# Antibody substitutions at an acidic site on an antibiotic biosynthesis monooxygenase

A surface crowded with carboxylates is difficult to bind, because each buried acid gives up water and needs a polar partner in return. This site, on an antibiotic biosynthesis monooxygenase from Gammaproteobacteria, centres on a short acidic helix flanked by loops with exposed backbone and nonpolar side chains.

Target sequence: MIAREWKARCPMAKKEGFIAYLYETGVKDTSATEGFKGAQIFGREVDELTFEVTLITYWPTRESIVAFAGQDIEVAKLYPEDDDYELDPDTFVRHYDVIENHWV

Starting antibody Fv: VH: QVQLVQSGAEVKKPGASVKVSCKASGYTFTDHNIHWVRQAPGQGLEWMGRIGPLRGLKKYAPRLQDRVTMTRDTSTSTVYMELSSLRSEDTAVYYCARFNRKGGKKNAYWGQGTTVTVSS VL: DVVMTQSPLSLPVTLGQPASISCKSSQSLLQSNYVSDLNWFQQRPGQSPRRLIYEISNRDSGVPDRFSGSGSGTDFTLKISRVEAEDVGVYYCMQRSYQGATFGQGTRLEIK

Predicted complex (target, then binder):
Amino acid sequence: MIAREWKARCPMAKKEGFIAYLYETGVKDTSATEGFKGAQIFGREVDELTFEVTLITYWPTRESIVAFAGQDIEVAKLYPEDDDYELDPDTFVRHYDVIENHWV
Amino acid sequence: QVQLVQSGAEVKKPGASVKVSCKASGYTFTDHNIHWVRQAPGQGLEWMGRIGPLRGLKKYAPRLQDRVTMTRDTSTSTVYMELSSLRSEDTAVYYCARFNRKGGKKNAYWGQGTTVTVSS
Amino acid sequence: DVVMTQSPLSLPVTLGQPASISCKSSQSLLQSNYVSDLNWFQQRPGQSPRRLIYEISNRDSGVPDRFSGSGSGTDFTLKISRVEAEDVGVYYCMQRSYQGATFGQGTRLEIK
Repeated sequence: MIAREWKARCPMAKKEGFIAYLYETGVKDTSATEGFKGAQIFGREVDELTFEVTLITYWPTRESIVAFAGQDIEVAKLYPEDDDYELDPDTFVRHYDVIENHWV
Repeated sequence: QVQLVQSGAEVKKPGASVKVSCKASGYTFTDHNIHWVRQAPGQGLEWMGRIGPLRGLKKYAPRLQDRVTMTRDTSTSTVYMELSSLRSEDTAVYYCARFNRKGGKKNAYWGQGTTVTVSS
Repeated sequence: DVVMTQSPLSLPVTLGQPASISCKSSQSLLQSNYVSDLNWFQQRPGQSPRRLIYEISNRDSGVPDRFSGSGSGTDFTLKISRVEAEDVGVYYCMQRSYQGATFGQGTRLEIK
């Protein structure tokens, strides 16, 4: 299983709007793609003005990620509405082999 | 009502700079990016760039990126576009615009335009 | 850089007849790293532009239902079902992504 990690920073004032938007575009689009296994949205306040979001999506194979992100899976997929949030997105994403999963 | 009100017409010589202002009202200024679009006489629309009001985050058209600077002043709800090293082909009407549909607002809004004339 | 190409560039139409304007992108607006929104604008003589259509087919508030947009991938169309005298002007398609925006060249609609 592969975890795909994307990070972005937005102004604190746009935090709630961006989280809702990310669900509608990032989570819904990936959850509609064959092979998709799950998603998590993490957040932290970097400082009083800056909120950082991490989107983790889980996939069985690299080929299943290609169906979502195209052939160059290391390049982030960005949407026109990302501009509305004054986003500072990662333009490249990381992929990890999931070695262990322990849920309660 | 959403309004974008631009500064008045300018006449400039080649090699000078121009700075056009766009004052926003009728909405929360920090919610929406402002775009700049120009139109030379008898020509089509050319996108110049955009700026985010909270962080000043910018994107410029590649053709203009070496000469254009966009800034904002949140205390006055005003965006500025500065074009340096002016040439005769920079003669145009310059528009500010708000394109997004966030918050249930569906319309795009445009300023009235600012005519910049570059002549010897 | 995404190039938007409109055809025709000049469109004389008889009053009350339909009109159709094509816009083609140099690359797919859905299969890029930068997903693009397709918009249509109208500019009447002596006025600022006005958006008619966003996201390919959605009319802005107050735009008559005789205007419709369609298309996918690289091929997009604006249709006017019955041209009225007030429709005279120049029509532009525009793609917008996180990277920025580009306009088509414009299509001048005139009454014959």

All structures and outcomes here come from computational prediction, and none was measured in a laboratory. Numbering is sequential along each chain. The prefixes H: and L: mark the heavy and light chains, and unprefixed residues belong to the target. Each mutant is built from and compared with the current lead, initially the starting Fv.

## 1. H:G52N, H:K102L and L:Y98F

H:Gly52 grazes Glu86, and H:Lys102 lies near the similarly charged Lys14. In CDR-L3, L:Tyr98 rests against Leu78, Asp82, Asp83 and Pro89 and hydrogen-bonds to the Leu87 backbone. The combination is predicted to be harmful. No reliable complex emerges, so the missing tyrosine hydroxyl is only one possible cause.

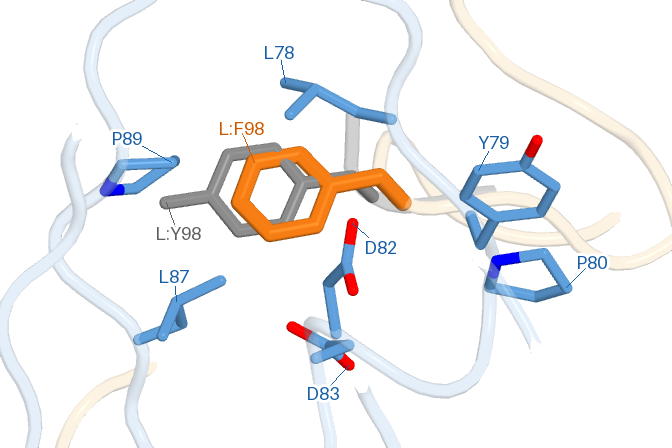
L:Y98F is shown with the old side chain gray, the new one orange, and target residues including Leu78, Asp83 and Leu87 blue. Each close-up shows one of several predicted models, with close polar atoms joined by dashes; some don't hold up in repeat predictions, and the text doesn't count them.

## 2. H:P53H and H:L54H

In CDR-H2, H:Pro53 lightly contacts Glu86, while H:Leu54 lies against Pro11 and Lys14 and bonds to Glu86 through its backbone. Computed binding goes down. The mutant's placement is uncertain, but polar rings may suit the Pro11 surface poorly or reshape the loop.

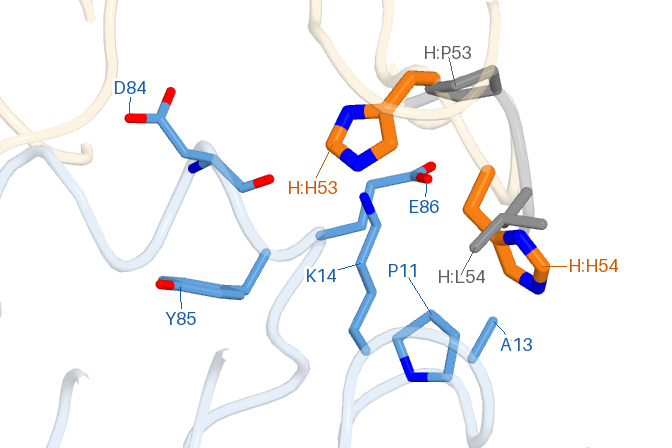
H:P53H and H:L54H appear beside Pro11, Lys14 and Glu86.

## 3. L:N33E, L:S97F and L:Y98I

L:Asn33 contacts Val75 and pairs backbones with Leu78, L:Ser97 skims Pro80, and L:Tyr98 covers the patch around Leu78 and Asp83. These substitutions are expected to reduce affinity. Without a dependable structure, added negative charge and loss of the tyrosine ring remain tentative explanations.

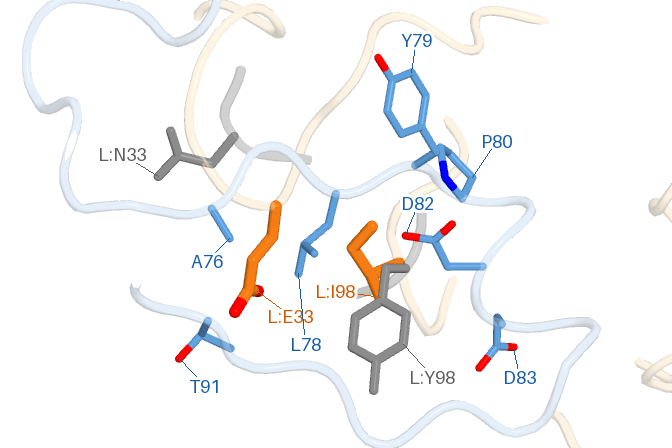
L:Y98I and L:N33E are drawn with Ala76, Leu78 and Asp83.

## 4. H:L57Q and H:A108D

H:Leu57 in CDR-H2 leans on Glu86, whereas H:Ala108 in CDR-H3 has no persistent contact. The pair is predicted to be helpful, and both substitutions are carried forward. H:Gln57 still meets Glu86 and gains a hydrogen bond to the Leu87 backbone, as L:Tyr98 loses its own. The amide plausibly suits this exposed backbone, although H:Asp108, still out of contact, could contribute indirectly.

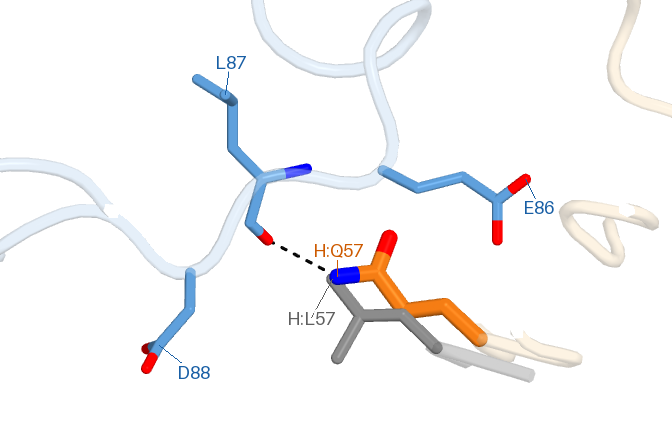
H:L57Q is shown with Glu86, Leu87 and Asp88.

## 5. H:H32Y and H:K102R

H:His32 in CDR-H1 makes no lasting contact, and H:Lys102 in CDR-H3 now just reaches Tyr85. Computed binding goes down. H:Tyr32 stays unengaged, while H:Arg102 meets Thr25, Tyr79 and Glu81, forms a salt bridge with Asp29 and bonds to Glu81 through its backbone. These apparent gains do not explain the decline.

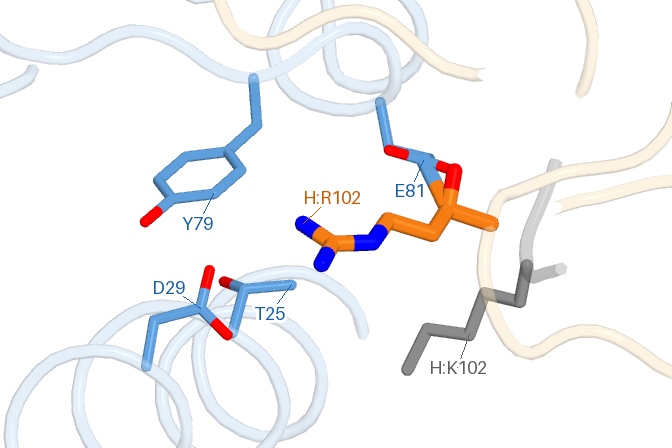
H:K102R appears with Thr25, Asp29, Tyr79 and Glu81, with the old binder overlaid on the new pose.

## 6. H:D31G and L:S36G

H:Asp31 in CDR-H1 and L:Ser36 in CDR-L1 only brush Lys14 and Pro80, respectively. Their replacement is expected to reduce affinity sharply. L:Gly36 still skims Pro80, but H:Gly31 has no stable contact, L:Asn33 loses Val75 and its backbone pairing with Leu78, and L:Tyr34 leaves Leu78. Glycine's flexibility may loosen CDR-L1, though neither substitution is tested alone.

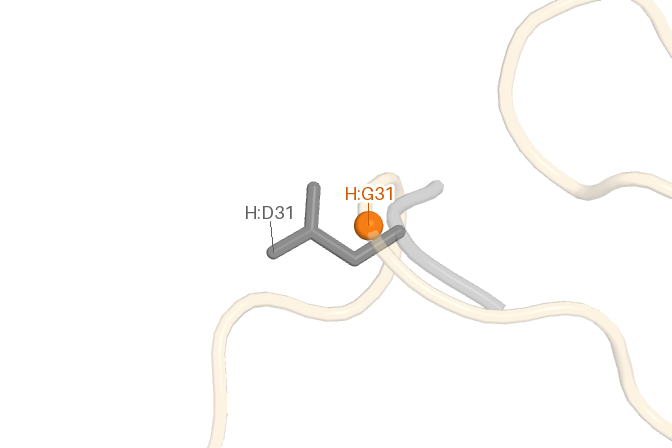
H:D31G is shown with no target residue near enough to draw.

## 7. H:N33A, H:G52T and L:V35K

H:Asn33 in CDR-H1 hydrogen-bonds to the side chain and backbone of Asp83, and H:Gly52 borders Glu86. L:Val35 sits against Lys77, Tyr79 and Pro80 and pairs backbones with Leu78. This mutant is predicted to be very harmful, and it cannot be placed reliably. Removing a partner for Asp83 and putting lysine beside Lys77 are both plausible costs.

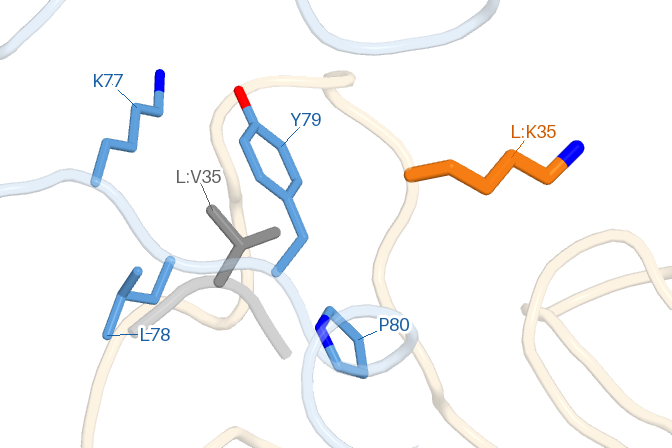
L:V35K appears with Lys77 through Pro80, with the mutant overlaid on the earlier design's pose.

## 8. H:N33R, H:L54K and H:R101L

H:Asn33 bonds to Asp83, H:Leu54 covers Pro11 and Lys14, and H:Arg101 rests on Asp84. Computed binding goes down steeply, leaving no trustworthy arrangement. Arginine may be too bulky for the asparagine's place, and the new lysine may repel Lys14.

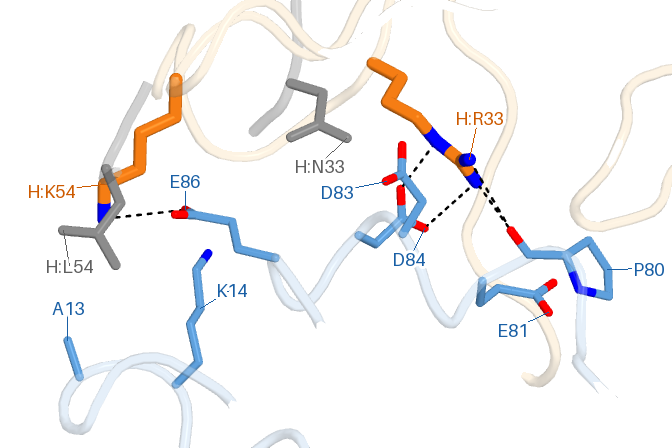
H:N33R and H:L54K are drawn with Lys14, Asp83, Asp84 and Glu86.

## 9. H:R50N, H:Q57M and L:V35L

H:Arg50 forms a salt bridge with Asp83, H:Gln57 bonds to the Leu87 backbone, and L:Val35 contacts Lys77 through Pro80. The set is predicted to be harmful. H:Asn50 offers Asp83 only a neutral hydrogen bond, H:Met57 touches Glu86 and Leu87 without bonding, and L:Leu35 loses Pro80. Any of these losses could contribute.

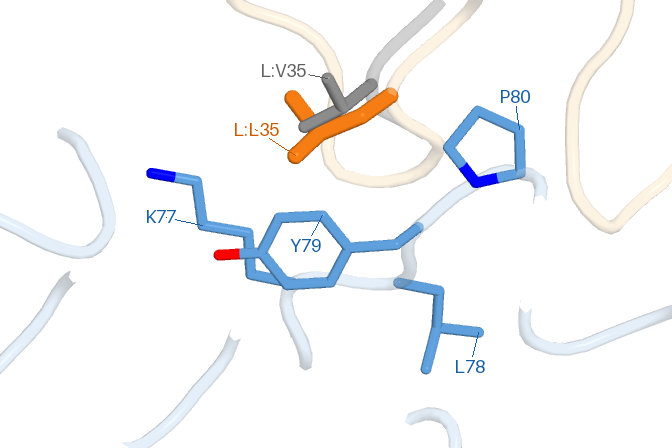
L:V35L is shown beside Lys77, Leu78, Tyr79 and Pro80.

## 10. H:H32Y, H:R55L and H:K105E

H:Arg55 in CDR-H2 lies across Pro11 and Glu86, with its backbone bonded to the latter. Neither H:His32 nor H:Lys105 consistently reaches the target. Computed binding goes up, and all three substitutions enter the current lead. H:Leu55 preserves the arginine's contacts, while the other two positions remain unengaged. Leucine may supply the same packing with less flexibility, but the contacts reveal no clear cause.

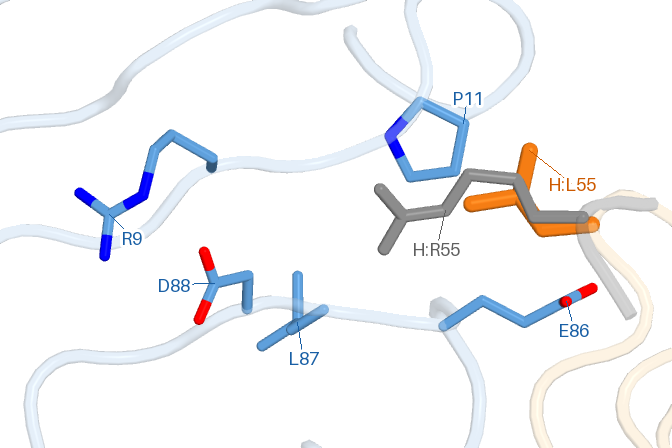
H:R55L appears with Arg9, Pro11 and Glu86.

## 11. H:N33S, H:P53L and H:K102R

In the current lead, H:Asn33 bonds to the Asp83 backbone, H:Pro53 grazes Glu86, and H:Lys102 lies against Tyr21, Thr25 and Glu81. Replacing them is expected to reduce affinity. H:Ser33 bonds to Asp83 and Asp84, the H:Leu53 backbone bonds to Glu86, and H:Arg102 meets Tyr79 and pairs with Glu81. H:Arg101 gains a salt bridge to Asp84, but those from H:Lys59 to Asp83 and L:Arg96 to Asp84 disappear, perhaps outweighing the gains.

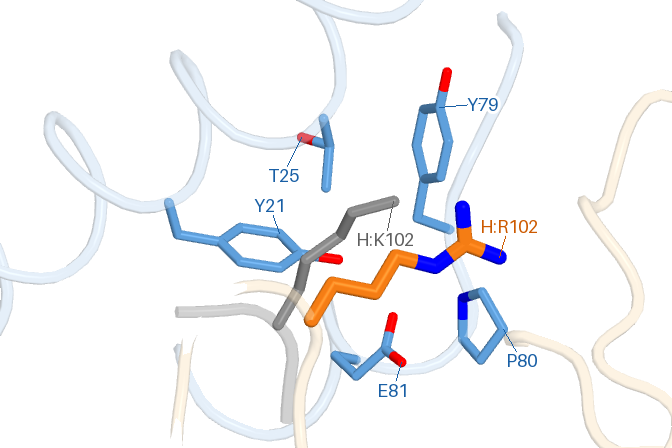
H:K102R is drawn with Tyr21, Tyr79 and Glu81, with the old binder superposed on the new pose.

## 12. H:N33S and H:K102R

H:Asn33, on the Asp83 backbone, and H:Lys102, against Tyr21, Thr25 and Glu81, now change with H:Pro53 retained. The pair is predicted to be harmful. H:Ser33 bonds to Asp83 and Asp84, but H:Arg102 finds no lasting partner. The H:Lys59 and L:Arg96 salt bridges vanish again, suggesting that this pair can unsettle the charged network around the helix.

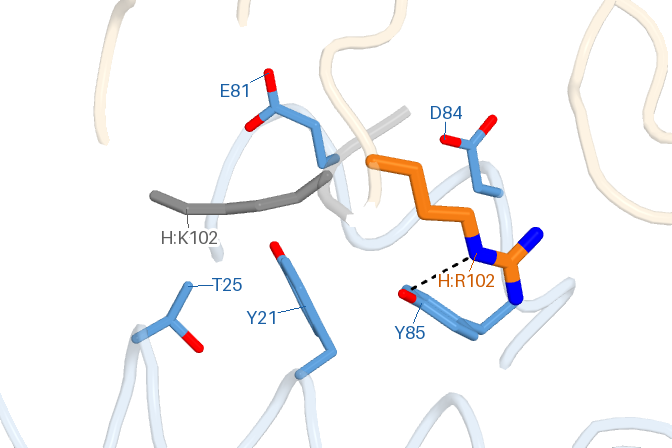
H:K102R is shown with Tyr21, Thr25, Glu81 and Asp84.

## 13. H:N33S, H:G52T and H:K102R

The same residues, facing Asp83 and the Tyr21 region, change together with H:Gly52 at the edge of Glu86. Computed binding goes down. H:Thr52 touches Asp83 and hydrogen-bonds to Glu86, and H:Arg102 meets Tyr21 and forms a salt bridge with Glu81. H:Ser33 bonds only to Asp84, through its own backbone, so the lost bond to Asp83 may matter.

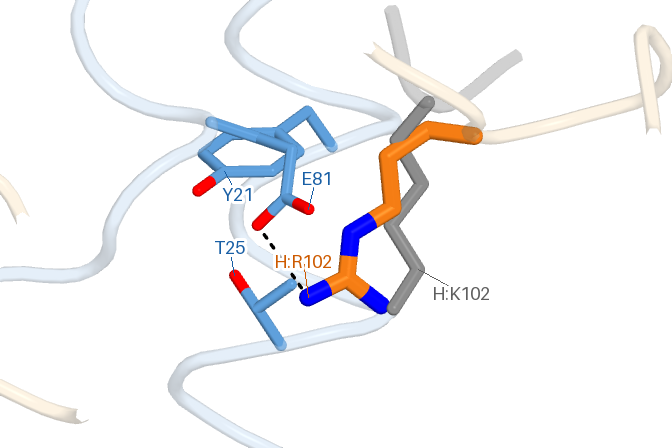
H:K102R appears beside Tyr21, Thr25 and Glu81.

## 14. H:G52T, H:K102R and L:L30D

H:Gly52 skims Glu86, H:Lys102 rests on Tyr21, Thr25 and Glu81, and L:Leu30 in CDR-L1 lacks a regular contact. The combination is expected to enhance affinity and becomes the current lead. H:Thr52 lies against Glu86 and hydrogen-bonds to it, while the H:Gly56 backbone loses its bond there. H:Arg102 keeps the lysine's packing and adds a salt bridge to Glu24 and a backbone bond to Asp84. L:Asp30 just reaches Lys77. The contrast with mutant 13 could reflect retention of H:Asn33, attraction between L:Asp30 and Lys77, or both.

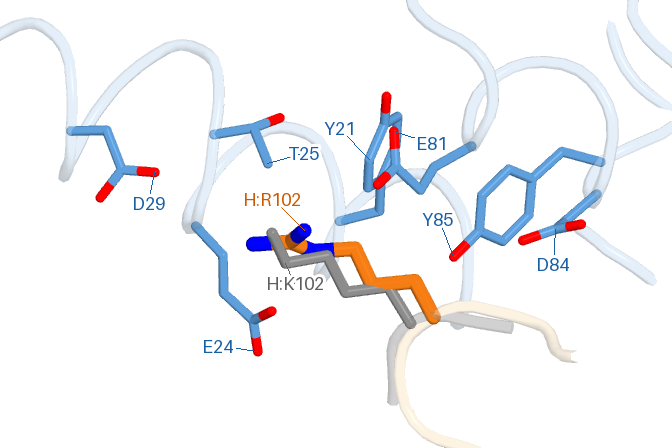
H:K102R is drawn with Tyr21, Glu24, Thr25, Glu81 and Asp84.

## 15. H:T52K, H:L54A and H:Q57M

H:Thr52 bonds to Glu86, H:Leu54 covers Pro11, and H:Gln57 bonds to the Glu86 and Leu87 backbones. Computed binding goes down markedly. H:Lys52 reaches the backbones of Asp82, Asp83 and Tyr85 but lacks the Glu86 hydrogen bond. H:Ala54 leaves Pro11, H:Met57 only brushes Leu87 and Asp88, and H:Asn33 loses the Asp83 side chain. Together, the substitutions probably spoil the fit of CDR-H2.

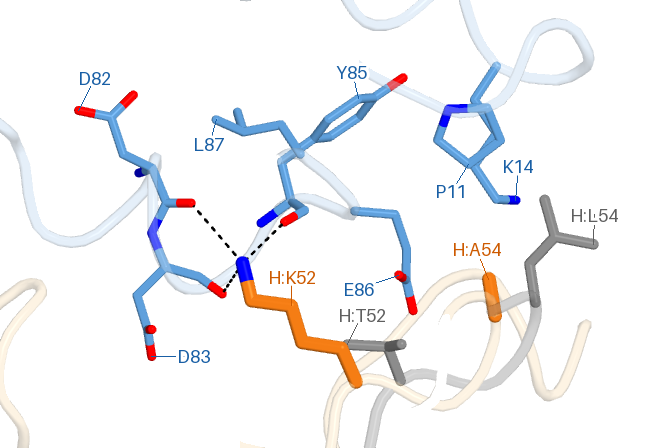
H:T52K and H:L54A are shown with Pro11, Asp83, Tyr85 and Glu86.

## Final design and site preferences

Mutant 14 is the best design overall, with predicted binding far above that of the starting Fv. It carries H:H32Y, H:G52T, H:R55L, H:L57Q, H:K102R, H:K105E, H:A108D and L:L30D.

Final sequence: VH: QVQLVQSGAEVKKPGASVKVSCKASGYTFTDYNIHWVRQAPGQGLEWMGRITPLLGQKKYAPRLQDRVTMTRDTSTSTVYMELSSLRSEDTAVYYCARFNRRGGEKNDYWGQGTTVTVSS VL: DVVMTQSPLSLPVTLGQPASISCKSSQSLDQSNYVSDLNWFQQRPGQSPRRLIYEISNRDSGVPDRFSGSGSGTDFTLKISRVEAEDVGVYYCMQRSYQGATFGQGTRLEIK

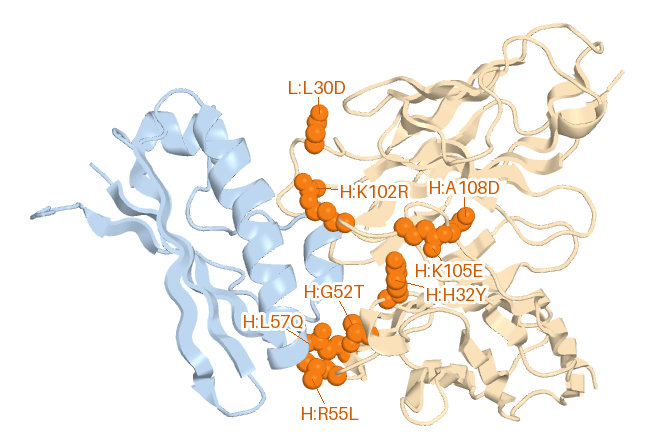
The final complex shows the target in pale blue and the binder in pale orange, with side chains that differ from the start as orange spheres.

The predictions favor well-placed partners for the acidic helix: H:Asn33, H:Arg50 and H:Lys59 at Asp83, and L:Arg96 at Asp84. Around Glu86 and Leu87 they favor neutral hydrogen-bonding side chains, H:Thr52 and H:Gln57, with nonpolar H:Leu54 and H:Leu55 over Pro11. At Leu78 they favor backbone pairing by L:Asn33 and compact L:Val35, together with aromatic packing by L:Tyr34 and L:Tyr98. H:Arg102 depends on context, appearing in an improved mutant only where it reaches Glu24.

The predictions disfavor combinations that replace H:Asn33, H:Leu54, H:Gln57, L:Val35 or L:Tyr98, or that put glycine at both H:Asp31 and L:Ser36. Because the substitutions come in groups, preferences at single positions remain inferences. Even on this acidic surface, an extra positive charge or a new salt bridge does not reliably raise computed binding.